# Reshaping a minibinder against a PadR family regulator

A tyrosine projects from a helix in the middle of this binding site, offering a ring to pack against and a hydroxyl for hydrogen bonding. Other tyrosines and a scattering of charged side chains surround it. The target was a PadR family transcriptional regulator from Lachnospiraceae, possibly just one domain of it, and the binder was a 67-residue helical miniprotein.

Target sequence: MAAHNLYKLDMLILHILSRHDCYGYEITQIINKYSNNTINTRVSSLYPILYRMIEHGYITDYEKIIKQKRKRVYYHLEPEGYDELNKMLMEYHALVAGIQSVLDYDGILLQKGENS

Starting binder sequence: GEDVEAVRREMFEKAKRLLEEKGEYNEEAVEEVLEEIAKDLEARGMPEDDMHFILMKVYRQLMELIN

A model of the two together, with the target as the first chain:
């Protein structure tokens, strides 16, 4: 059973779209490349997420006809999507800081900068 | 290459049959069917870009079917 952390993937997608419009395959390639191949997005997971983002009004899509009549669907981040991204980033950073605080505990109340 | 639109139509018909066999018309069933279609496209050696386009379209069609 694959456990999806949809909050993390959603955050990465919204961030990428905050930089420029992308089509789905491009999103997966950016995530894989910039994570040094540690995050691989399954196609069957990506498109349900994008569909739900459209339903929530976070993104919109549009078609472009490119060379030789090929079609691609590009995604565009809307103002509500920027708001959601900012919320997710705040929650992510708070979680990371909280986890680090726990990792700094060793039973003798280690404090930032304390030498023993 | 391969006619992407013809493959999309074929995969949608296959996806409808798979969904009918499951007997459940919900998002979870659609995602399972989409995974099976993805494996079929990979086995055919579809270019990843074309596979992504087909899967996106099939997923949308399935969601419209169940809504």
């Amino acid at each position: 059973m694959a456990a999806h952390n949809l909050y993390k993937l959603d955050m990465l997608i919204l961030h990428i779209l905050s930089r420029h419009d992308c089509y789905g395959y491009e999103i997966t390639q950016i995530i894989n490349k910039y994570s040094n191949n540690t995050i691989n997005t399954r196609v069957s997971s990506l498109y349900p997420i994008l569909y739900r983002m459209i339903e929530h009004g976070y993104i919109t899509d549009y078609e472009k006809i490119i060379k030789q009549k090929r079609k691609r669907v590009y995604y565009h981040l809307e103002p509500e999507g920027y708001d959601e991204l900012n919320k997710m980033l705040m929650e992510y950073h708070a979680l990371v800081a909280g986890i680090q605080s726990v990792l700094d505990y060793d039973g003798i109340l280690l404090q930032k900068g304390e030498n023993s | 290459g391969e006619d992407v639109e013809a493959v999309r139509r074929e995969m949608f018909e296959k996806a409808k049959r798979l969904l009918e066999e499951k007997g459940e018309y919900n998002e979870e069933a659609v995602e399972e069917v989409l995974e099976e279609i993805a494996k079929d496209l990979e086995a055919r050696g579809m270019p990843e870009d074309d596979m992504h386009f087909i899967l996106m379209k099939v997923y949308r069609q399935l969601m419209e079917l169940i809504n």

All structures and binding effects described here were computed, and none was measured in an experiment.

In the starting model, the binder's third helix crossed that central tyrosine, the target's Tyr47, reaching the target's Tyr25 at one end and Tyr51 at the other. The second helix met the target's Arg42, Ser44, Pro48 and Arg52. Each mutant was built on and compared with the best design so far, called the reference.

## D49E

In a word, the prediction for D49E was "better". The binder's Asp49, early in the third helix, had packed against the target's Tyr25 and formed a salt bridge with its Arg72. Glutamate kept both interactions and added packing against the target's Tyr23 and Arg72. Its extra methylene probably let it lie along these side chains while still pairing its charge. This mutant became the reference.

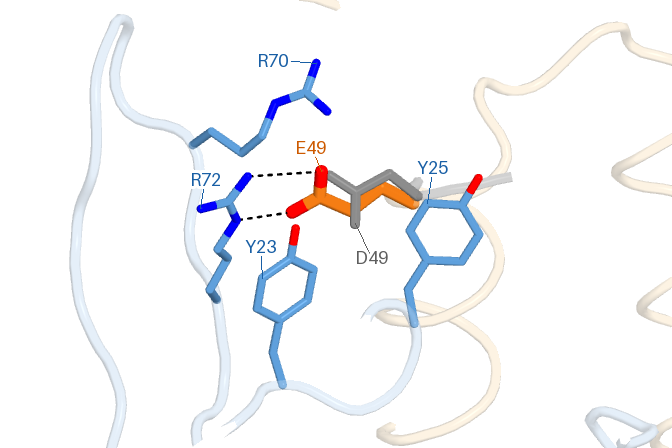
D49E, with the old side chain in gray, the new one in orange, and the target's Tyr23, Tyr25, Arg70 and Arg72 in blue. Here and below, any dashes link polar atoms that lie close in one sampled model; the text goes by what most predictions agree on, which may be fewer bonds.

## E48V

Relative to the reference, E48V made an equivalent predicted binder. The binder's Glu48 had both packed against the target's Tyr25 and hydrogen-bonded to it. Valine kept only the packing, which suggested that the hydrogen bond was worth little, as often happens where water can stand in for a partner. Glu48 stayed.

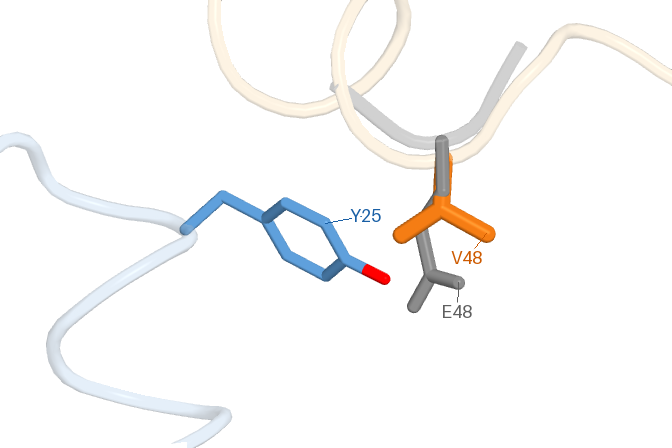
E48V beside the target's Tyr25.

## E31I/M63R

The double mutation E31I/M63R produced tighter predicted binding. On the binder's second helix, Ile31 packed against the target's Pro48, as Glu31 had. Near the end of the third helix, Arg63 took over the packing of Met63 against the target's Tyr51.

Isoleucine is a natural neighbor for a nonpolar proline ring, and arginine can lay its positive charge against an aromatic face. The partners were unchanged, however, and neither mutation was tried alone, so the gain belonged to the pair. Both were carried forward.

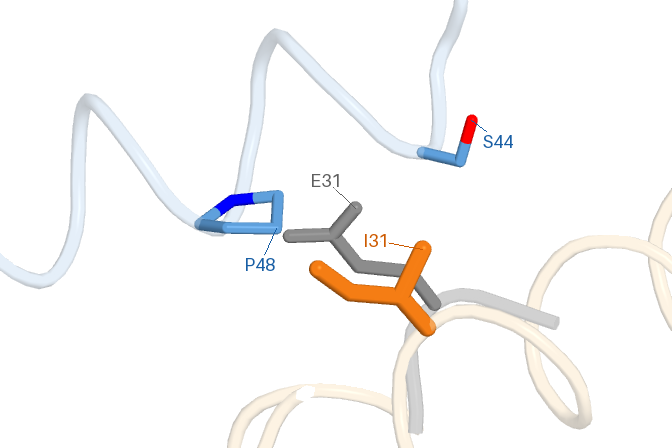
E31I, with the target's Ser44 and Pro48.

## F53D

Introduced into the reference, F53D caused a large loss in predicted binding. The binder's Phe53 had rested on the target's Lys71, whereas aspartate only grazed Lys71 and Val73. Although the binder's Leu55 gained contact with the target's Tyr47, its Glu49, Lys57 and Arg60 lost contacts with the target's Tyr23, Glu63 and Tyr51, respectively.

An acid beside a lysine can look attractive, but no salt bridge formed. The ring had probably used the lysine's hydrocarbon stem as a support for the helix. Phe53 was retained.

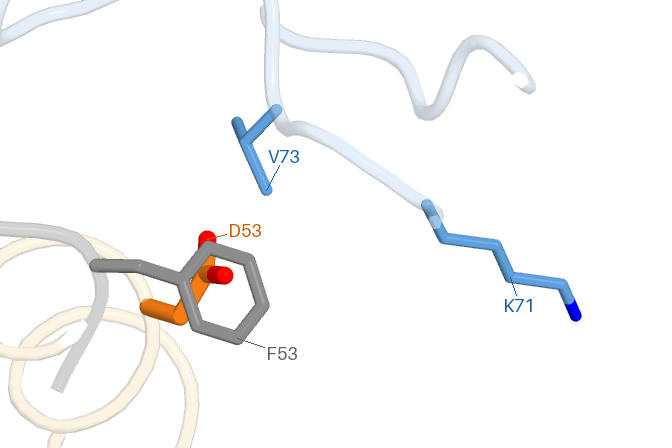
F53D near the target's Lys71 and Val73.

## R63F

The one-word forecast for R63F was "worse". Phenylalanine kept the contact that the binder's Arg63 had made with the target's Tyr51 and also touched its Glu55. The binder's Leu34 gained packing on the target's Ser44 and Pro48. These added contacts did not explain the decline, though a neutral ring may have suited the acidic Glu55 less well than a positive side chain. Arg63 stayed.

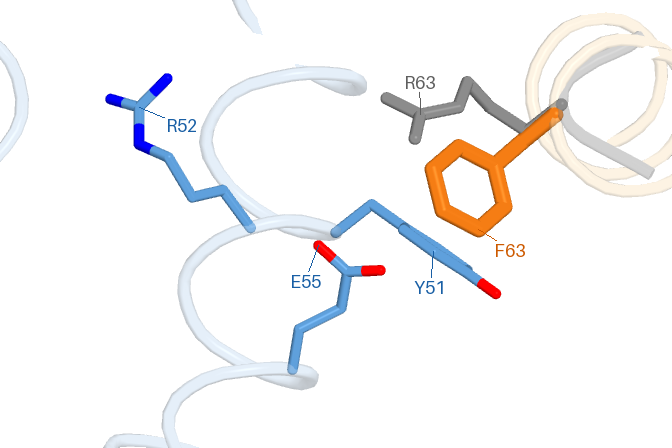
R63F among the target's Tyr51, Arg52 and Glu55.

## E27P/R60I

Against the reference, E27P/R60I made a far poorer predicted binder. The binder's Arg60 had packed on the target's Tyr51 and paired with its Asp61, but isoleucine found no lasting partner. On the second helix, Glu27 had only brushed the target's Pro48 and Arg52, and its proline replacement met the target's Glu55.

The binder shifted, bringing its Glu28 and Ile31 against the target's Arg52 and Ile31 against Tyr51 too, while giving up hydrogen bonds to the target's Ser44 and Tyr25. The lost salt bridge, a helical proline or both could have been responsible. Neither mutation was kept.

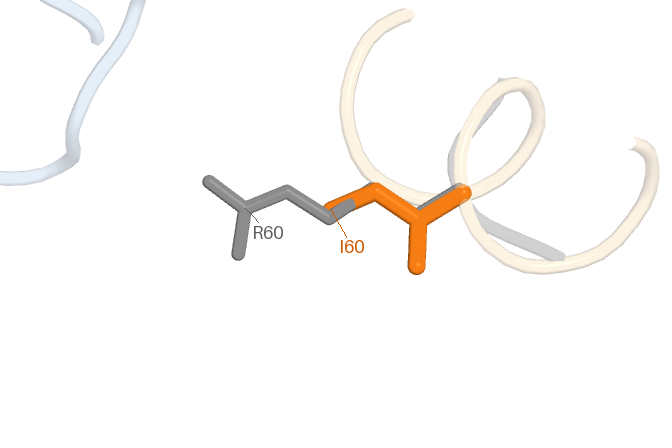
R60I, with the old binder laid onto the new pose and no target residue close enough to be drawn.

## E49D

E49D, which restored the binder's original aspartate, produced looser predicted binding. The salt bridge to the target's Arg72 and the packing on its Tyr25 survived, but the contact with its Tyr23 disappeared. Since the two acids carry the same charge, this reversal supported the idea that reach mattered here. Glu49 remained.

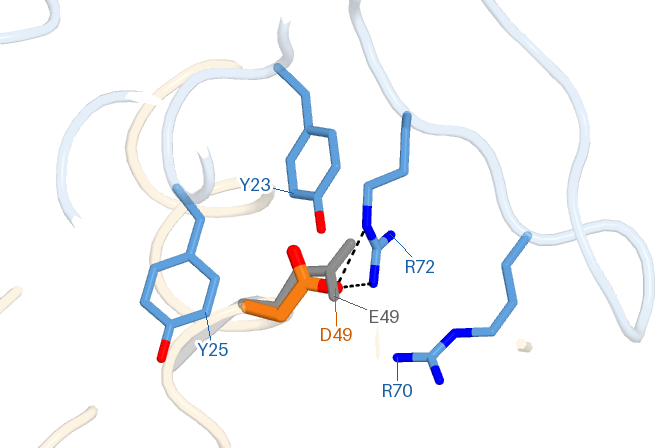
E49D, with the target's Tyr23, Tyr25, Arg70 and Arg72.

## R60Y

Placing R60Y in the reference led to a loss in predicted binding. Tyrosine preserved the packing on the target's Tyr51 but traded the salt bridge with its Asp61 for a hydrogen bond to its Tyr75. The binder's Leu34 also picked up the target's Ser44. A neutral hydroxyl apparently could not replace the charge pair, a reading consistent with the earlier isoleucine mutant. Arg60 was retained.

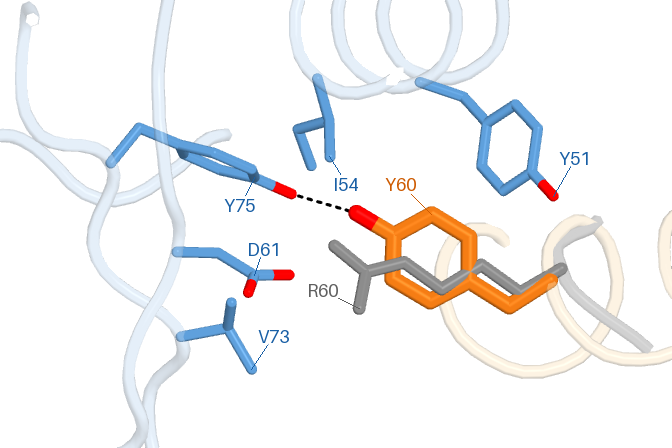
R60Y among the target's Tyr51, Ile54, Asp61, Val73 and Tyr75.

## E48N

Summed up in a word, the modelled effect of E48N was "neutral". Asparagine reproduced both the packing and the hydrogen bond between the binder's Glu48 and the target's Tyr25, despite being shorter and uncharged. As with valine, the negative charge seemed dispensable. The reference was unchanged.

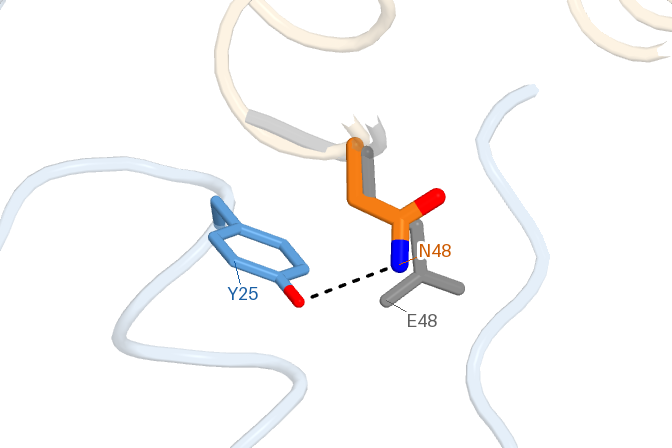
E48N next to the target's Tyr25.

## R63E

Relative to the reference, R63E gave a poorer predicted binder. The new glutamate still packed on the target's Tyr51 and formed a salt bridge with its Arg52. The binder's Leu34 gained contacts with the target's Ser44 and Pro48, but its Arg60 came off Tyr51.

A new salt bridge was thus no guarantee of improvement. With acids such as the target's Glu55 nearby, both this mutant and R63F were consistent with a preference for positive charge. Arg63 stayed.

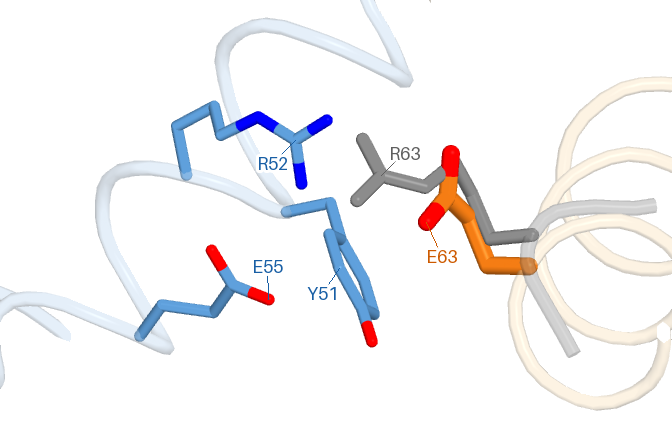
R63E, with the target's Tyr51, Arg52 and Glu55.

## E48D

E48D produced much looser predicted binding than the reference. Aspartate packed on the target's Tyr25 and Val43 but lost the hydrogen bond to Tyr25. The binder's His52 left the target's Thr28 and gained contacts with Gly24 and Tyr47, and its Leu55 also met Tyr47. Meanwhile, the binder's Glu35 lost its hydrogen bond to the target's Ser44, and its Glu49 lost the target's Tyr23.

Neither the missing bond to Tyr25 nor shortness alone could explain this, since valine and asparagine had been tolerated. A charge held close to the backbone, against the nonpolar Val43, may have unsettled the interface. The mutation was dropped.

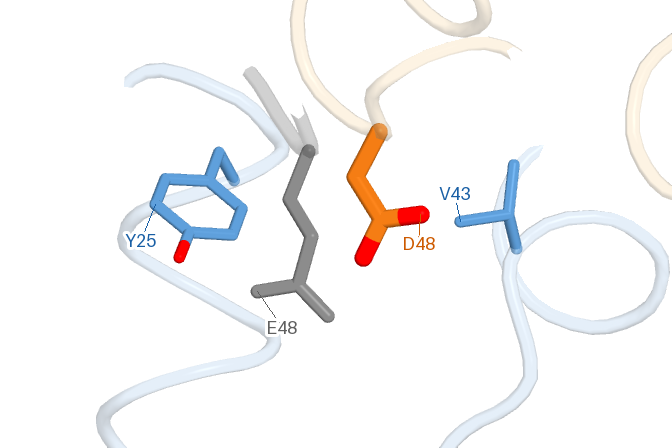
E48D beside the target's Tyr25 and Val43.

## E48Q

Introduced into the reference, E48Q left predicted binding about the same. Glutamine packed on the target's Tyr25 without the hydrogen bond that the binder's glutamate had made. This again suggested that the position needed neither that bond nor a charge. Glu48 was kept.

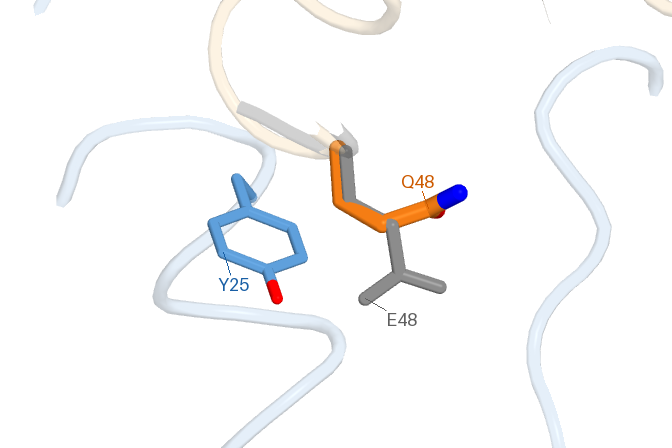
E48Q against the target's Tyr25.

## M56K

The computed verdict on M56K was "far worse". The binder's Met56, midway along the third helix, had packed against the target's Tyr47 and Val73. With lysine there, the binder adopted a different pose, in which Lys56 met the target's Tyr51 and formed a salt bridge with its Asp61. Lysine resembles methionine in length, but its charged tip is costly to bury, which probably drove the rearrangement. Met56 stayed.

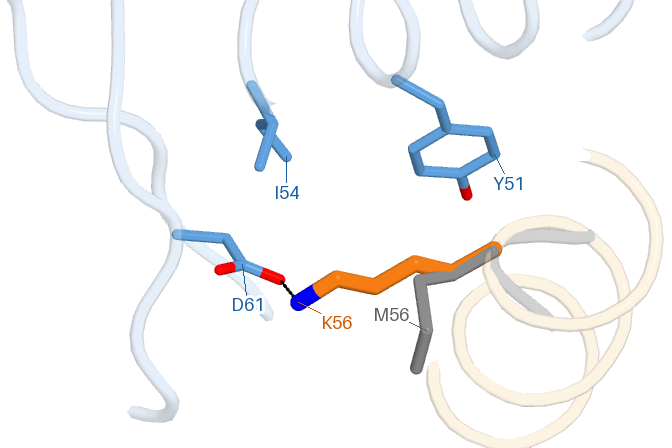
M56K, with the old binder laid onto the new pose and the target's Tyr51, Ile54 and Asp61 drawn.

## E49P

Compared with the reference, E49P made a much poorer predicted binder. Proline touched only the target's Lys71, giving up the packing on its Tyr23 and Tyr25 and the salt bridge to its Arg72. The binder's neighboring Asp50 also lost its salt bridge to the target's Arg70. Proline has neither charge nor reach, which may explain why the penalty was large, and it also constrains the backbone. Glu49 remained.

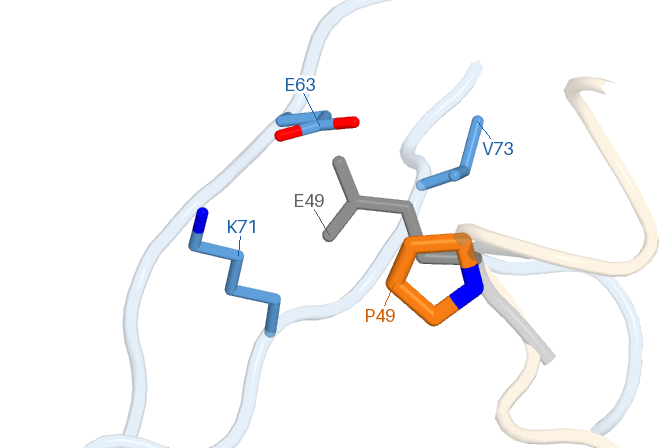
E49P, with the old binder laid onto the new pose and the target's Glu63, Lys71 and Val73 drawn.

## L55K

L55K produced far looser predicted binding. The binder's Leu55 had packed against the target's Val43, and with lysine in its place the complex could not be modelled reliably. There were therefore no trustworthy new contacts to interpret, but a charge on this nonpolar patch was a plausible cause. Leu55 was retained.

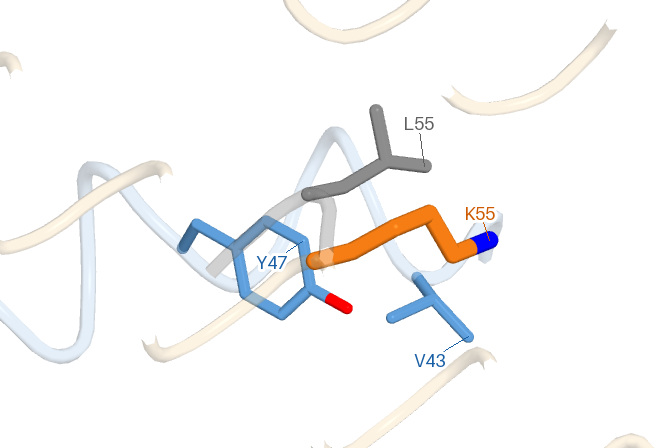
L55K, with the target's Val43 and Tyr47.

## Y59M

Introduced into the reference, Y59M brought a gain in predicted binding. The binder's Tyr59 had packed against the target's Tyr47, Pro48 and Tyr51. Methionine kept both tyrosines, left Pro48 and reached the target's Leu50 and Tyr75. A slender, flexible side chain probably fitted among these residues more easily than a rigid ring.

The binder shifted as well. Its Val30 and Ile31 settled on the target's Tyr51, and its Glu27 hydrogen-bonded to the target's His56. Its Glu35 left the target's Ser44, and its Glu48 lost the hydrogen bond to the target's Tyr25. Some of the gain may therefore have come from the new pose. This mutant became the reference.

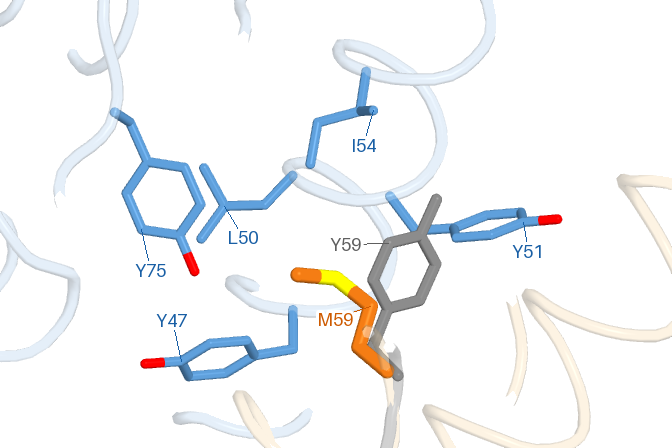
Y59M, with the old binder laid onto the new pose and the target's Tyr47, Leu50, Tyr51, Ile54 and Tyr75 drawn.

## The resulting design

The best design overall carried E31I/D49E/Y59M/M63R. It was predicted to bind far better than the starting binder, with a confidently modelled interface.

Final binder sequence: GEDVEAVRREMFEKAKRLLEEKGEYNEEAVIEVLEEIAKDLEARGMPEEDMHFILMKVMRQLRELIN

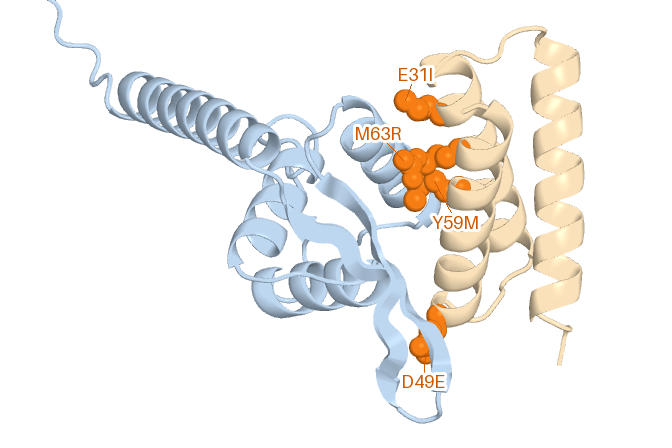
The whole final complex, with the target in pale blue, the binder in pale orange and the side chains that differ from the start as orange spheres.

## What this target wants from a binder

The predictions favored a nonpolar core on the binder's third helix: leucine at 55 against the target's Val43 and Tyr47, methionine at 56 against its Val73, and a flexible methionine at 59 among its Tyr47, Leu50, Tyr51 and Tyr75. The binder's His52, never mutated, packed beside this core and hydrogen-bonded to Tyr47. On the second helix, the binder's Val30, Ile31 and Leu34 covered Tyr51.

At the edges, the models preferred arginines at binder positions 60 and 63, which in the final pose formed salt bridges within the target's acidic patch of Glu55, Asp61 and Glu63. Glutamate was favored at binder position 49, near the target's Tyr25, and phenylalanine over aspartate at 53, although only the Tyr25 contact persisted from these two positions in the final pose. Position 48 accepted glutamate, glutamine, asparagine or valine.

The predictions argued against lysine at binder positions 55 and 56, aspartate at 48 and 53, a shorter acid or proline at 49, and replacing either arginine with the neutral or acidic residues tried. They favored well-fitted nonpolar packing with suitably charged borders, and a new salt bridge or hydrogen bond did not by itself make a better design.